# Designing a Minibinder Against PqqD: Reading the Interface Edit by Edit

Target, coenzyme PQQ synthesis protein D (PqqD) from Cecembia lonarensis: MHKSIQKETMKVKAESVYRVQEERILFTELGDEGVIYDMGKNDYFSLNETYCSIFLKIRKGLGMAGIVQELVEEYAVDQATCEKEVRDVIQELMKRGFIHEVVA

Starting binder, a 73-residue helical minibinder: RKKEIDPEEIRENAEDFLEQVLEFLKSEELSEEQLKVLRRILRRIISYFERYADSEEARYLIEKFKELLREFQ

Modelled complex:
Amino acid sequence: MHKSIQKETMKVKAESVYRVQEERILFTELGDEGVIYDMGKNDYFSLNETYCSIFLKIRKGLGMAGIVQELVEEYAVDQATCEKEVRDVIQELMKRGFIHEVVA
Amino acid sequence: RKKEIDPEEIRENAEDFLEQVLEFLKSEELSEEQLKVLRRILRRIISYFERYADSEEARYLIEKFKELLREFQ
Repeated sequence: MHKSIQKETMKVKAESVYRVQEERILFTELGDEGVIYDMGKNDYFSLNETYCSIFLKIRKGLGMAGIVQELVEEYAVDQATCEKEVRDVIQELMKRGFIHEVVA
Repeated sequence: RKKEIDPEEIRENAEDFLEQVLEFLKSEELSEEQLKVLRRILRRIISYFERYADSEEARYLIEKFKELLREFQ
């Protein structure tokens, strides 16, 4: 039994689904980029095109696998590279408290 | 693939976002920390348009947001 700390590395699995922490942040697109205002910390976060694309797909309800599929189709990029990038972005967004994993 | 930039859509988004932030803050008088964040958000919006400032629309919007930024100084 051993599950005490895994730093909650926020392991991102292909079947995982996420939701935006709507009660914590405000968000807007600015063209292909975006801005988040963190109401809890009174601070802001700038989303470049990659972060914004992934954030928008999370907001519309896609899980990890769906996000990767759409990005590969839209940008014609390598699947493995895309998966790593999506995972890195999701981990950062969760670390900042802007999204959370929905447990089935 | 790049989205076409529509300055009017971006203006609407920026104004709606700022209105939401100001409504959350709801203070009769904003604190210096709140003003600081509002100024940073406005500068971020202005900086976005400055990267694409080849059109009269974008230059007009830059000046409009700079005027708003001066209100929060």

## The site

PqqD is a small protein that takes part in making the cofactor PQQ. The binder's first two helices lay across strands of the target. This surface is mixed. Leu26, Phe27, Leu30, Val35, Tyr37, Met39 and Tyr44 offer greasy or aromatic contact; Glu29, Asp32, Glu33 and Asp43 bring negative charge; Thr28, Asn42 and Ser46 are polar.

Every structure and every outcome below was computed, not measured, so each binding effect is a prediction. Each design was compared with the incumbent, the best design so far.

## Arginine 1 to serine, phenylalanine 17 to alanine, valine 37 to alanine

In the starting binder, Arg1 had no steady target contact. Phe17, on helix 1, lay against the target's Leu26, Phe27, Thr28, Val35 and Tyr37. Val37, on helix 2, touched the target's Tyr37, Asn42 and Asp43.

Entry — these three edits, binder against the target: a large predicted regression from the incumbent, which stayed in place. The model found no placement it could trust, so there were no new contacts to read. Alanine is much smaller than phenylalanine or valine, and lost greasy surface probably contributed.

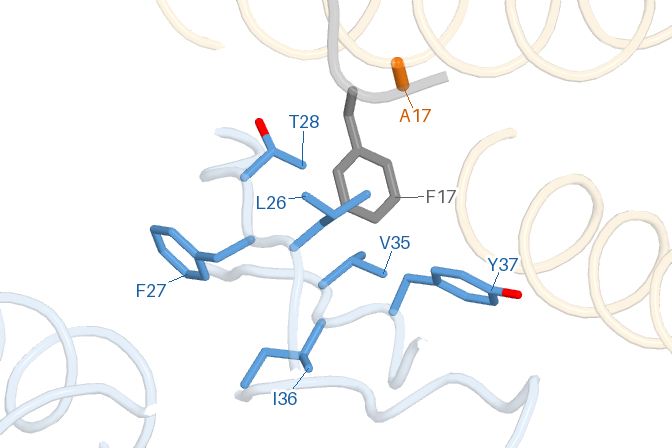
Phenylalanine 17 to alanine, laid onto the earlier design's pose, with the old side chain gray, the new one orange and target residues, including Leu26, Phe27, Val35 and Tyr37, blue. Here and below, any dashes link polar atoms that lie close in one sampled model; the text counts only contacts that most of the models share.

## Arginine 44 to lysine, arginine 51 to leucine, tyrosine 52 to aspartate

Binder Arg44 paired with the target's Glu33, lay on Val35 and Tyr44, and hydrogen-bonded to Ser46. Arg51 also paired with Glu33; Tyr52 touched nothing steadily.

What this trio did, basically, was leave predicted binding about as it was, and the incumbent stood. Lys44 kept the salt bridge and the packing but lost the Ser46 bond. Leu51 and Asp52 made no steady contact. Elsewhere, binder Tyr48 gained contacts with Gly31 while Ile10 lost its hold on Leu30 and Gly31. Lysine's retained positive charge may have helped limit the damage.

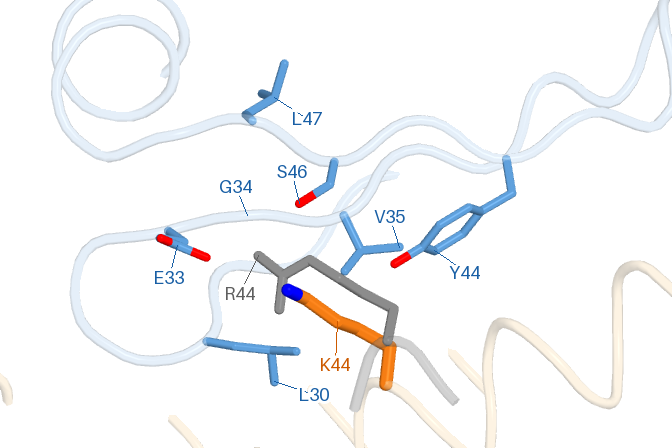
Arginine 44 to lysine, with target residues including Glu33, Val35, Tyr44 and Ser46.

## Arginine 40 to glycine

Binder Arg40, on helix 2, formed a salt bridge with the target's Asp43 and packed against Tyr44.

Next to the incumbent, the glycine 40 variant was predicted to bind the target better, so it became the new incumbent. Gly40 made a hydrogen bond from its backbone to Tyr44, and binder Val37 now reached Tyr44 too. Losing a salt bridge would not normally suggest a gain; removing the bulky side chain may have allowed a closer fit, but the contacts do not settle it.

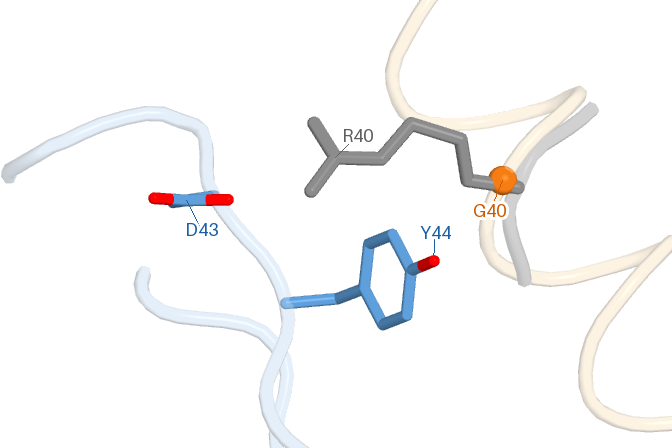
Arginine 40 to glycine, with target residues Asp43 and Tyr44.

## Isoleucine 10 to valine, arginine 44 to isoleucine, arginine 51 to histidine

Binder Ile10 packed on the target's Leu30 and Gly31, Arg44 hydrogen-bonded to Ser46, and Arg51 paired with Glu33.

With these edits, predicted binding held roughly steady, and the glycine 40 design remained the incumbent. Val10 kept Leu30 but not Gly31. Ile44 packed on Val35 and Tyr44, and His51 had no steady contact. Greasy packing at 44 may have made up for the lost polar contact.

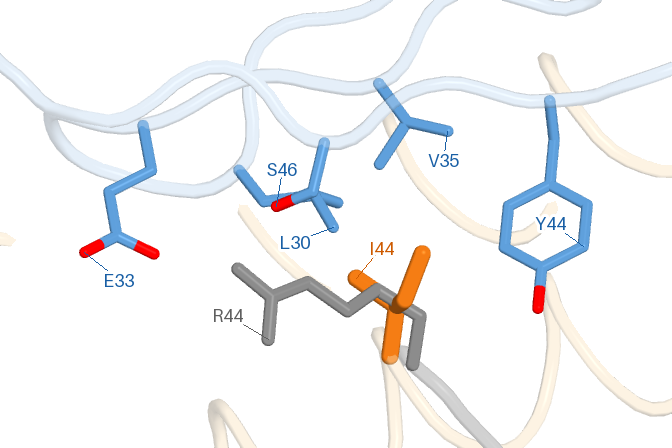
Arginine 44 to isoleucine, with target residues including Leu30, Val35, Tyr44 and Ser46.

## Isoleucine 10 to tyrosine, valine 21 to isoleucine, tyrosine 48 to phenylalanine

Binder Ile10 lay on the target's Leu30 and Gly31, and Val21 on Tyr37. Tyr48 hydrogen-bonded to the backbone of Leu30 and packed on Leu30, Gly31 and Glu33.

When these edits were applied, contact with the target was predicted to strengthen, and all three were carried forward with glycine 40. Tyr10 added Glu29 to its contacts, Ile21 kept Tyr37, and Phe48 kept Leu30 and Gly31. Binder Ile5 and Ile41 also gained contacts, though Arg51 lost its salt bridge. The larger side chains at 10 and 21 may have covered more surface, but the edits came together and cannot be credited separately.

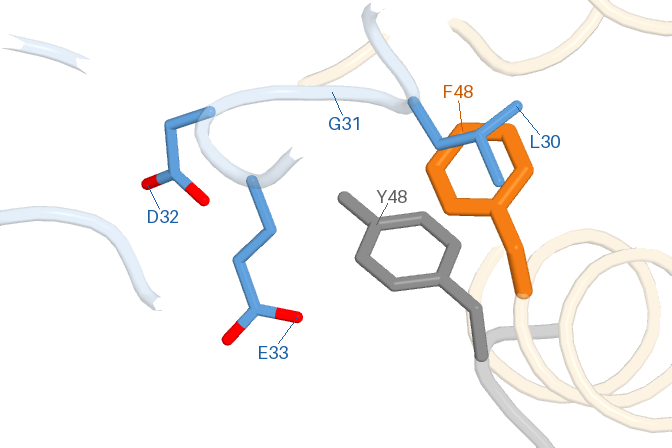
Tyrosine 48 to phenylalanine, with target residues including Leu30, Gly31 and Glu33.

## Phenylalanine 24 to lysine

Binder Phe24, near the end of helix 1's contact face, packed on the target's Tyr37 and Met39.

The lysine substitution was predicted to be nearly neutral with respect to affinity for the target; the incumbent was kept. Lys24 held Met39 but let go of Tyr37, while binder Arg51 regained its salt bridge with Glu33. That new charge pair may have offset the lost aromatic contact.

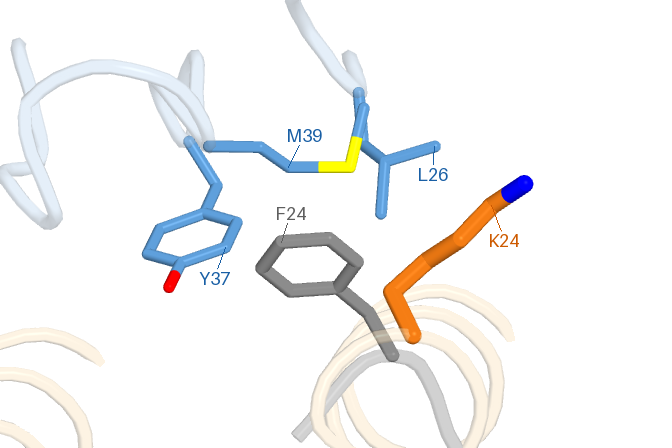
Phenylalanine 24 to lysine, with target residues Leu26, Tyr37 and Met39.

## Phenylalanine 24 to tyrosine

The same Phe24, still touching the target's Tyr37 and Met39, was edited again.

Entry — phenylalanine 24 to tyrosine, binder against the target: a large predicted regression from the incumbent, which was retained. Tyr24 kept both contacts. The losses lay elsewhere: binder Tyr10 left Leu30, and Asn13 lost its hydrogen bonds to Thr28 and Glu29. Why one added hydroxyl should go with such a shift is not clear from the contacts, especially as lysine was tolerated here.

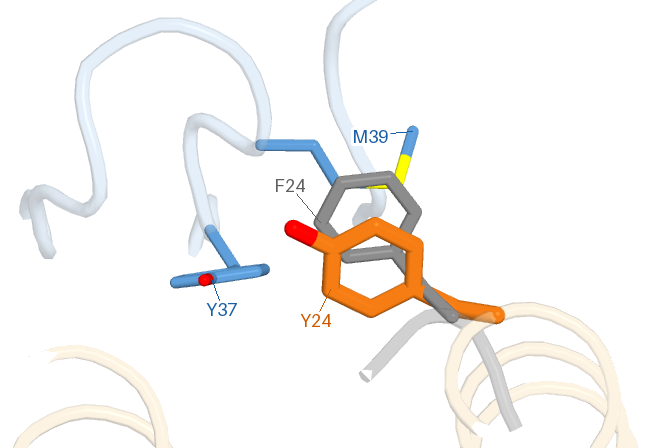
Phenylalanine 24 to tyrosine, with target residues Tyr37 and Met39.

## Phenylalanine 17 to tyrosine, isoleucine 21 to leucine, phenylalanine 48 to asparagine

Binder Phe17 covered the target's Leu26, Phe27, Thr28, Val35 and Tyr37. Ile21 lay on Tyr37, and Phe48 on Leu30 and Gly31.

What this combination did, basically, was sharply reduce predicted binding, so none of it was kept. Tyr17 gained a hydrogen bond to the backbone of Tyr37 but lost Val35. Leu21 touched both Leu26 and Tyr37, while Asn48 had only marginal contact with Leu30 and Glu33. Small, polar asparagine is a poor match for greasy Leu30, which may be part of the cause.

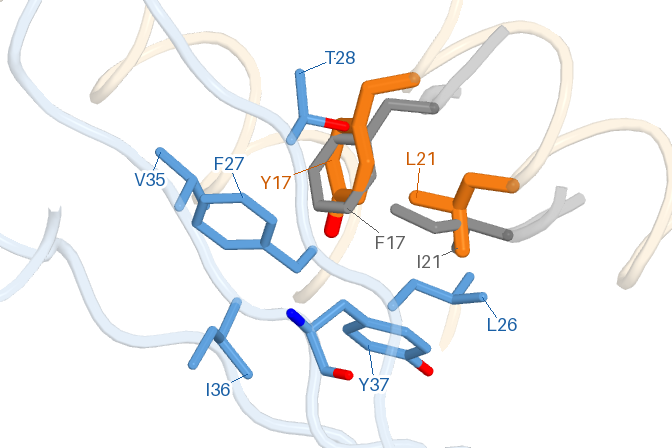
Phenylalanine 17 to tyrosine and isoleucine 21 to leucine, with target residues including Leu26, Phe27, Val35 and Tyr37.

## Glutamate 33 to proline, valine 37 to phenylalanine, arginine 44 to glutamine

The backbone of binder Glu33 hydrogen-bonded to the target's Asn42. Val37 packed on Tyr37, Asn42, Asp43 and Tyr44. Arg44 paired with the target's Glu33, packed on Val35 and bonded to Ser46.

Next to the incumbent, this variant was predicted to bind the target far worse, and it was dropped. Pro33 had no steady contact, Phe37 lost Asp43, and Gln44 kept only the Ser46 bond. Glutamine carries no charge to pair with the target's Glu33, a plausible contributor among three edits.

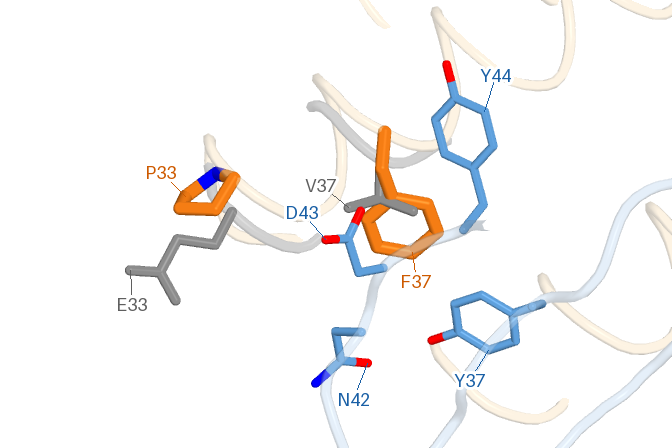
Valine 37 to phenylalanine and glutamate 33 to proline, with target residues Tyr37, Asn42, Asp43 and Tyr44.

## Glutamate 33 to aspartate

Binder Glu33 met the target's Asn42 through its backbone, not its side chain.

With aspartate 33, predicted binding held about steady, and the incumbent did not change. Asp33 made the same backbone hydrogen bond to Asn42. Since that contact does not use the side chain, a shorter acid would be expected to matter little.

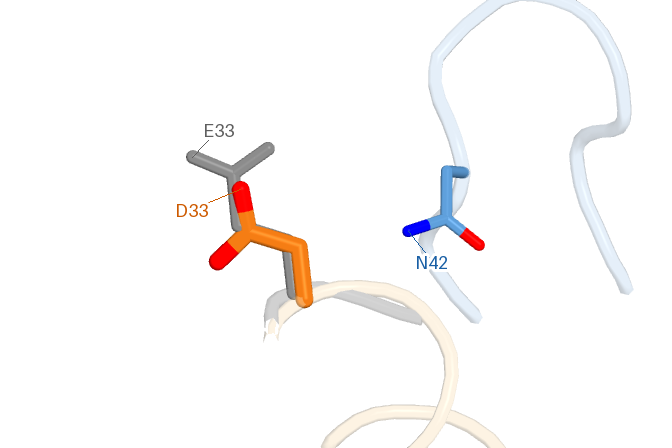
Glutamate 33 to aspartate, with target residue Asn42.

## Leucine 61 to tyrosine

Binder Leu61, on helix 3, had no steady contact with the target.

When this edit was applied, contact with the target was predicted to persist with little net change, and Leu61 stayed. Tyr61 did not touch the target either. Binder Lys2 and Arg51 gained salt bridges with Asp32 and Glu33, while Ile5 and Ile41 lost packing. A position away from the interface probably has little direct influence.

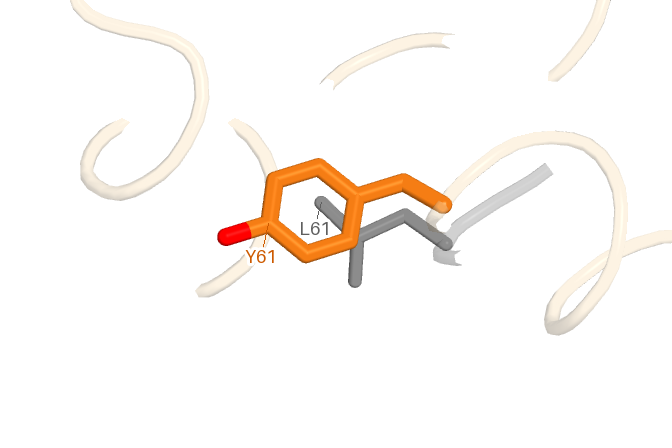
Leucine 61 to tyrosine, with no target residue close enough to be drawn.

## Arginine 44 to phenylalanine

Binder Arg44 paired with the target's Glu33, packed on Val35 and hydrogen-bonded to Ser46.

The phenylalanine substitution was predicted to be about neutral with respect to affinity for the target, leaving the incumbent in place. Phe44 packed on Leu30, Val35 and Ser46, while binder Arg51 took up a salt bridge with Glu33. Greasy contact may have replaced polar contact at little net cost.

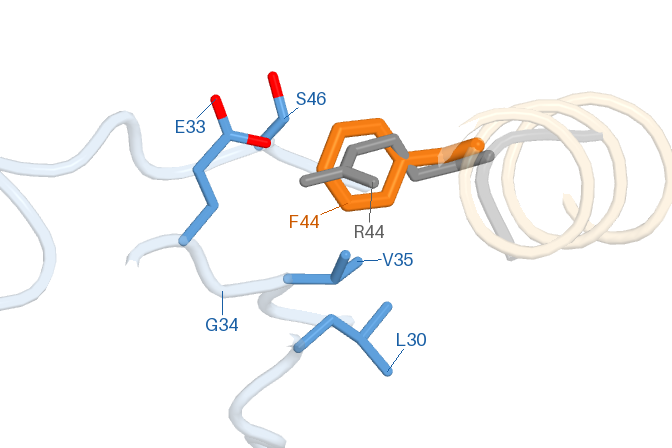
Arginine 44 to phenylalanine, with target residues including Leu30, Glu33, Val35 and Ser46.

## Valine 37 to histidine

Binder Val37 packed on the target's Tyr37, Asn42, Asp43 and Tyr44.

Entry — valine 37 to histidine, binder against the target: a large predicted regression from the incumbent, which kept its valine. His37 hydrogen-bonded to Asp43 and to the backbone of Asn42 but lost Tyr37. Binder Asn13 and Glu33 also lost their hydrogen bonds. Polar histidine probably suited the aromatic part of this pocket less well than valine.

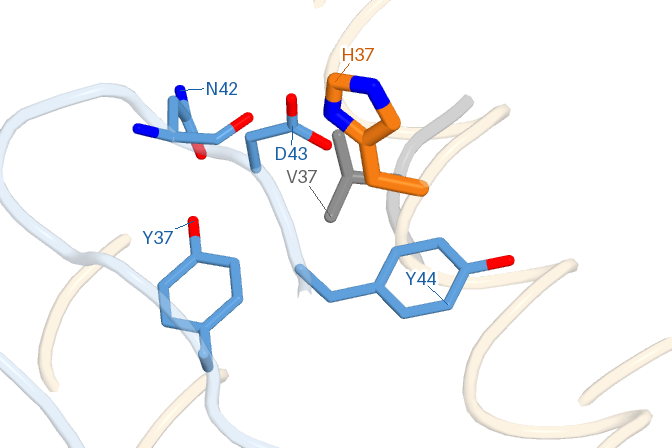
Valine 37 to histidine, with target residues Tyr37, Asn42, Asp43 and Tyr44.

## Tyrosine 10 to phenylalanine, glutamate 33 to aspartate, valine 37 to alanine

Binder Tyr10 packed on the target's Glu29, Leu30 and Gly31. The backbone of Glu33 bonded to Asn42, and Val37 touched Tyr37, Asn42, Asp43 and Tyr44.

What this set did, basically, was greatly reduce predicted binding, and the incumbent survived intact. Phe10 kept only Leu30, and Asp33 and Ala37 were left with marginal contacts. Alanine's small size may explain its weak reach. Aspartate 33 alone had been nearly neutral, so it is unlikely to account for the loss by itself.

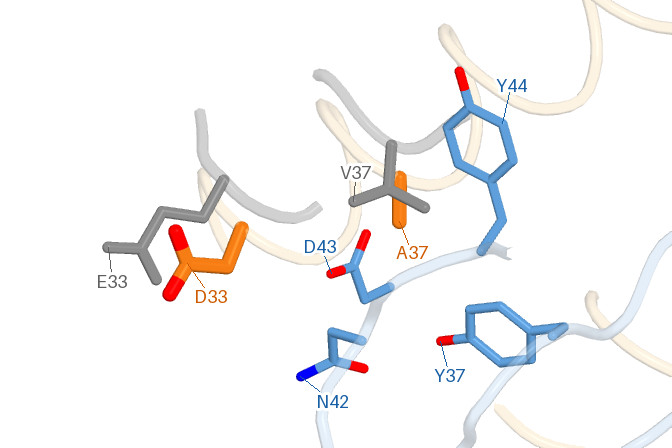
Valine 37 to alanine and glutamate 33 to aspartate, with target residues Tyr37, Asn42, Asp43 and Tyr44.

## Phenylalanine 17 to aspartate, phenylalanine 24 to alanine, arginine 44 to lysine

Binder Phe17 covered the target's Leu26, Phe27, Thr28, Val35 and Tyr37; Phe24 lay on Tyr37 and Met39; Arg44 engaged Glu33, Val35 and Ser46.

Next to the incumbent, this variant was predicted to bind the target far worse, and it went no further. No reliable placement emerged, so its contacts cannot be read. A charged aspartate facing a greasy patch is a likely contributor.

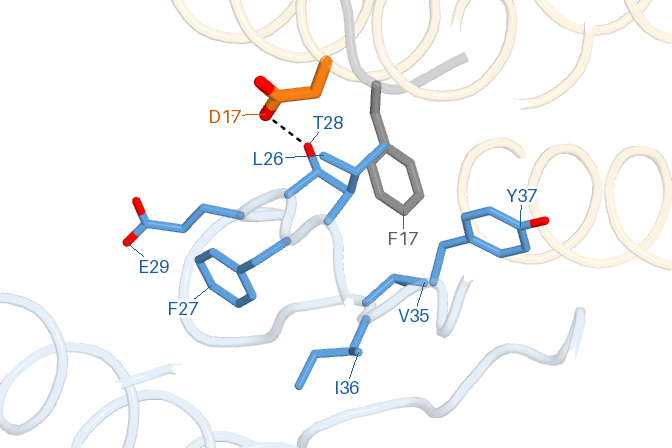
Phenylalanine 17 to aspartate, with target residues including Leu26, Phe27, Val35 and Tyr37.

## Tyrosine 10 to phenylalanine, glutamine 20 to arginine, phenylalanine 48 to tyrosine

Binder Tyr10 touched the target's Glu29, Leu30 and Gly31, Gln20 touched Leu26, and Phe48 lay on Leu30 and Gly31.

With these edits, predicted binding weakened greatly, and the incumbent held. Phe10 had no steady contact, and Arg20 still met Leu26. Tyr48 bonded to the backbone of Leu30 and packed on Leu30, but lost Gly31. Binder Glu9 now sat near the target's Glu29, and repulsion between like charges may have added to the loss.

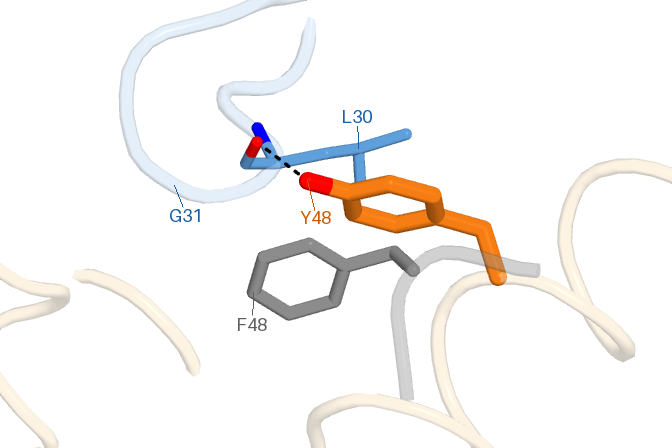
Phenylalanine 48 to tyrosine, with target residues Leu30 and Gly31.

## Phenylalanine 48 to tryptophan

Binder Phe48, on helix 2, packed on the target's Leu30 and Gly31.

When tryptophan was applied, contact with the target was predicted to persist at about the same strength, so phenylalanine stayed. Trp48 kept both contacts and added a hydrogen bond to the backbone of Leu30; binder Arg51 regained its salt bridge with Glu33. Both side chains are large and aromatic, which may be why they fared alike.

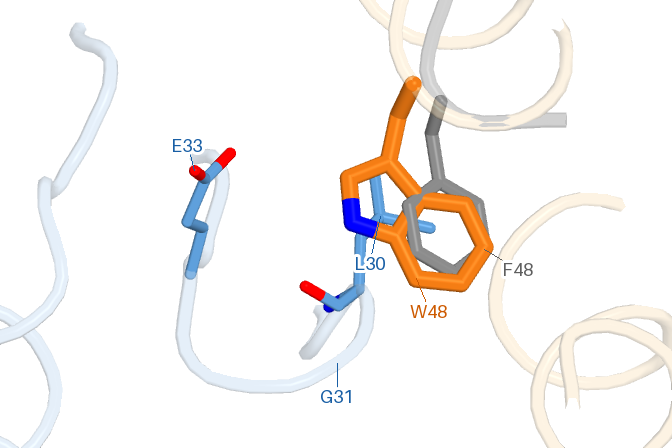
Phenylalanine 48 to tryptophan, with target residues Leu30, Gly31 and Glu33.

## The best design

The overall best was the design carrying tyrosine 10, isoleucine 21, glycine 40 and phenylalanine 48, predicted to bind better than the starting binder.

Final binder: RKKEIDPEEYRENAEDFLEQILEFLKSEELSEEQLKVLRGILRRIISFFERYADSEEARYLIEKFKELLREFQ

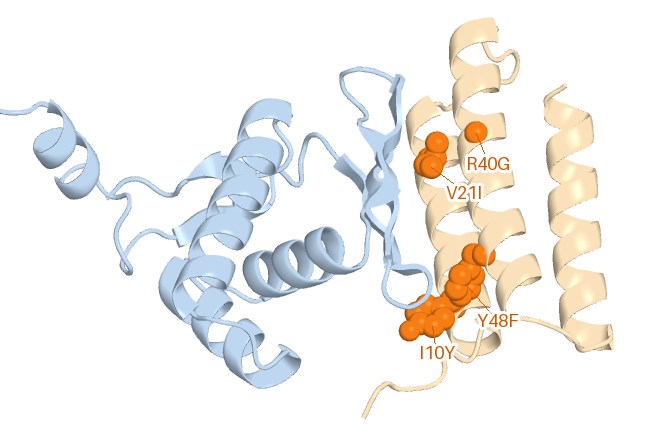
The whole final complex, with the target pale blue, the binder pale orange and the side chains that differ from the start shown as orange spheres.

## What this target wants from a binder

The predictions favor a large, greasy aromatic at binder position 17, over the target's Leu26, Phe27, Val35 and Tyr37. Alanine, tyrosine and aspartate all appeared in much weaker designs, though always alongside other edits. At position 37 they favor valine: histidine alone was costly, and alanine and phenylalanine fared badly in combinations.

Near Leu30 and Gly31, tyrosine at 10 and phenylalanine at 48 were part of a favorable set. Tryptophan also served at 48, while asparagine there and phenylalanine at 10 appeared only in poor combinations. At 40, glycine was favored over arginine despite the lost salt bridge.

Some positions looked more forgiving. Position 44 accepted phenylalanine alone, and lysine or isoleucine in neutral combinations. Position 24 tolerated lysine but not tyrosine, a warning against simple rules. At 33, the backbone bond to Asn42 seems worth keeping; aspartate preserved it, while proline, in a poor combination, did not.

Overall, the predictions favor greasy cover over the target's strands, and caution against shrinking or adding polarity at 17 and 37.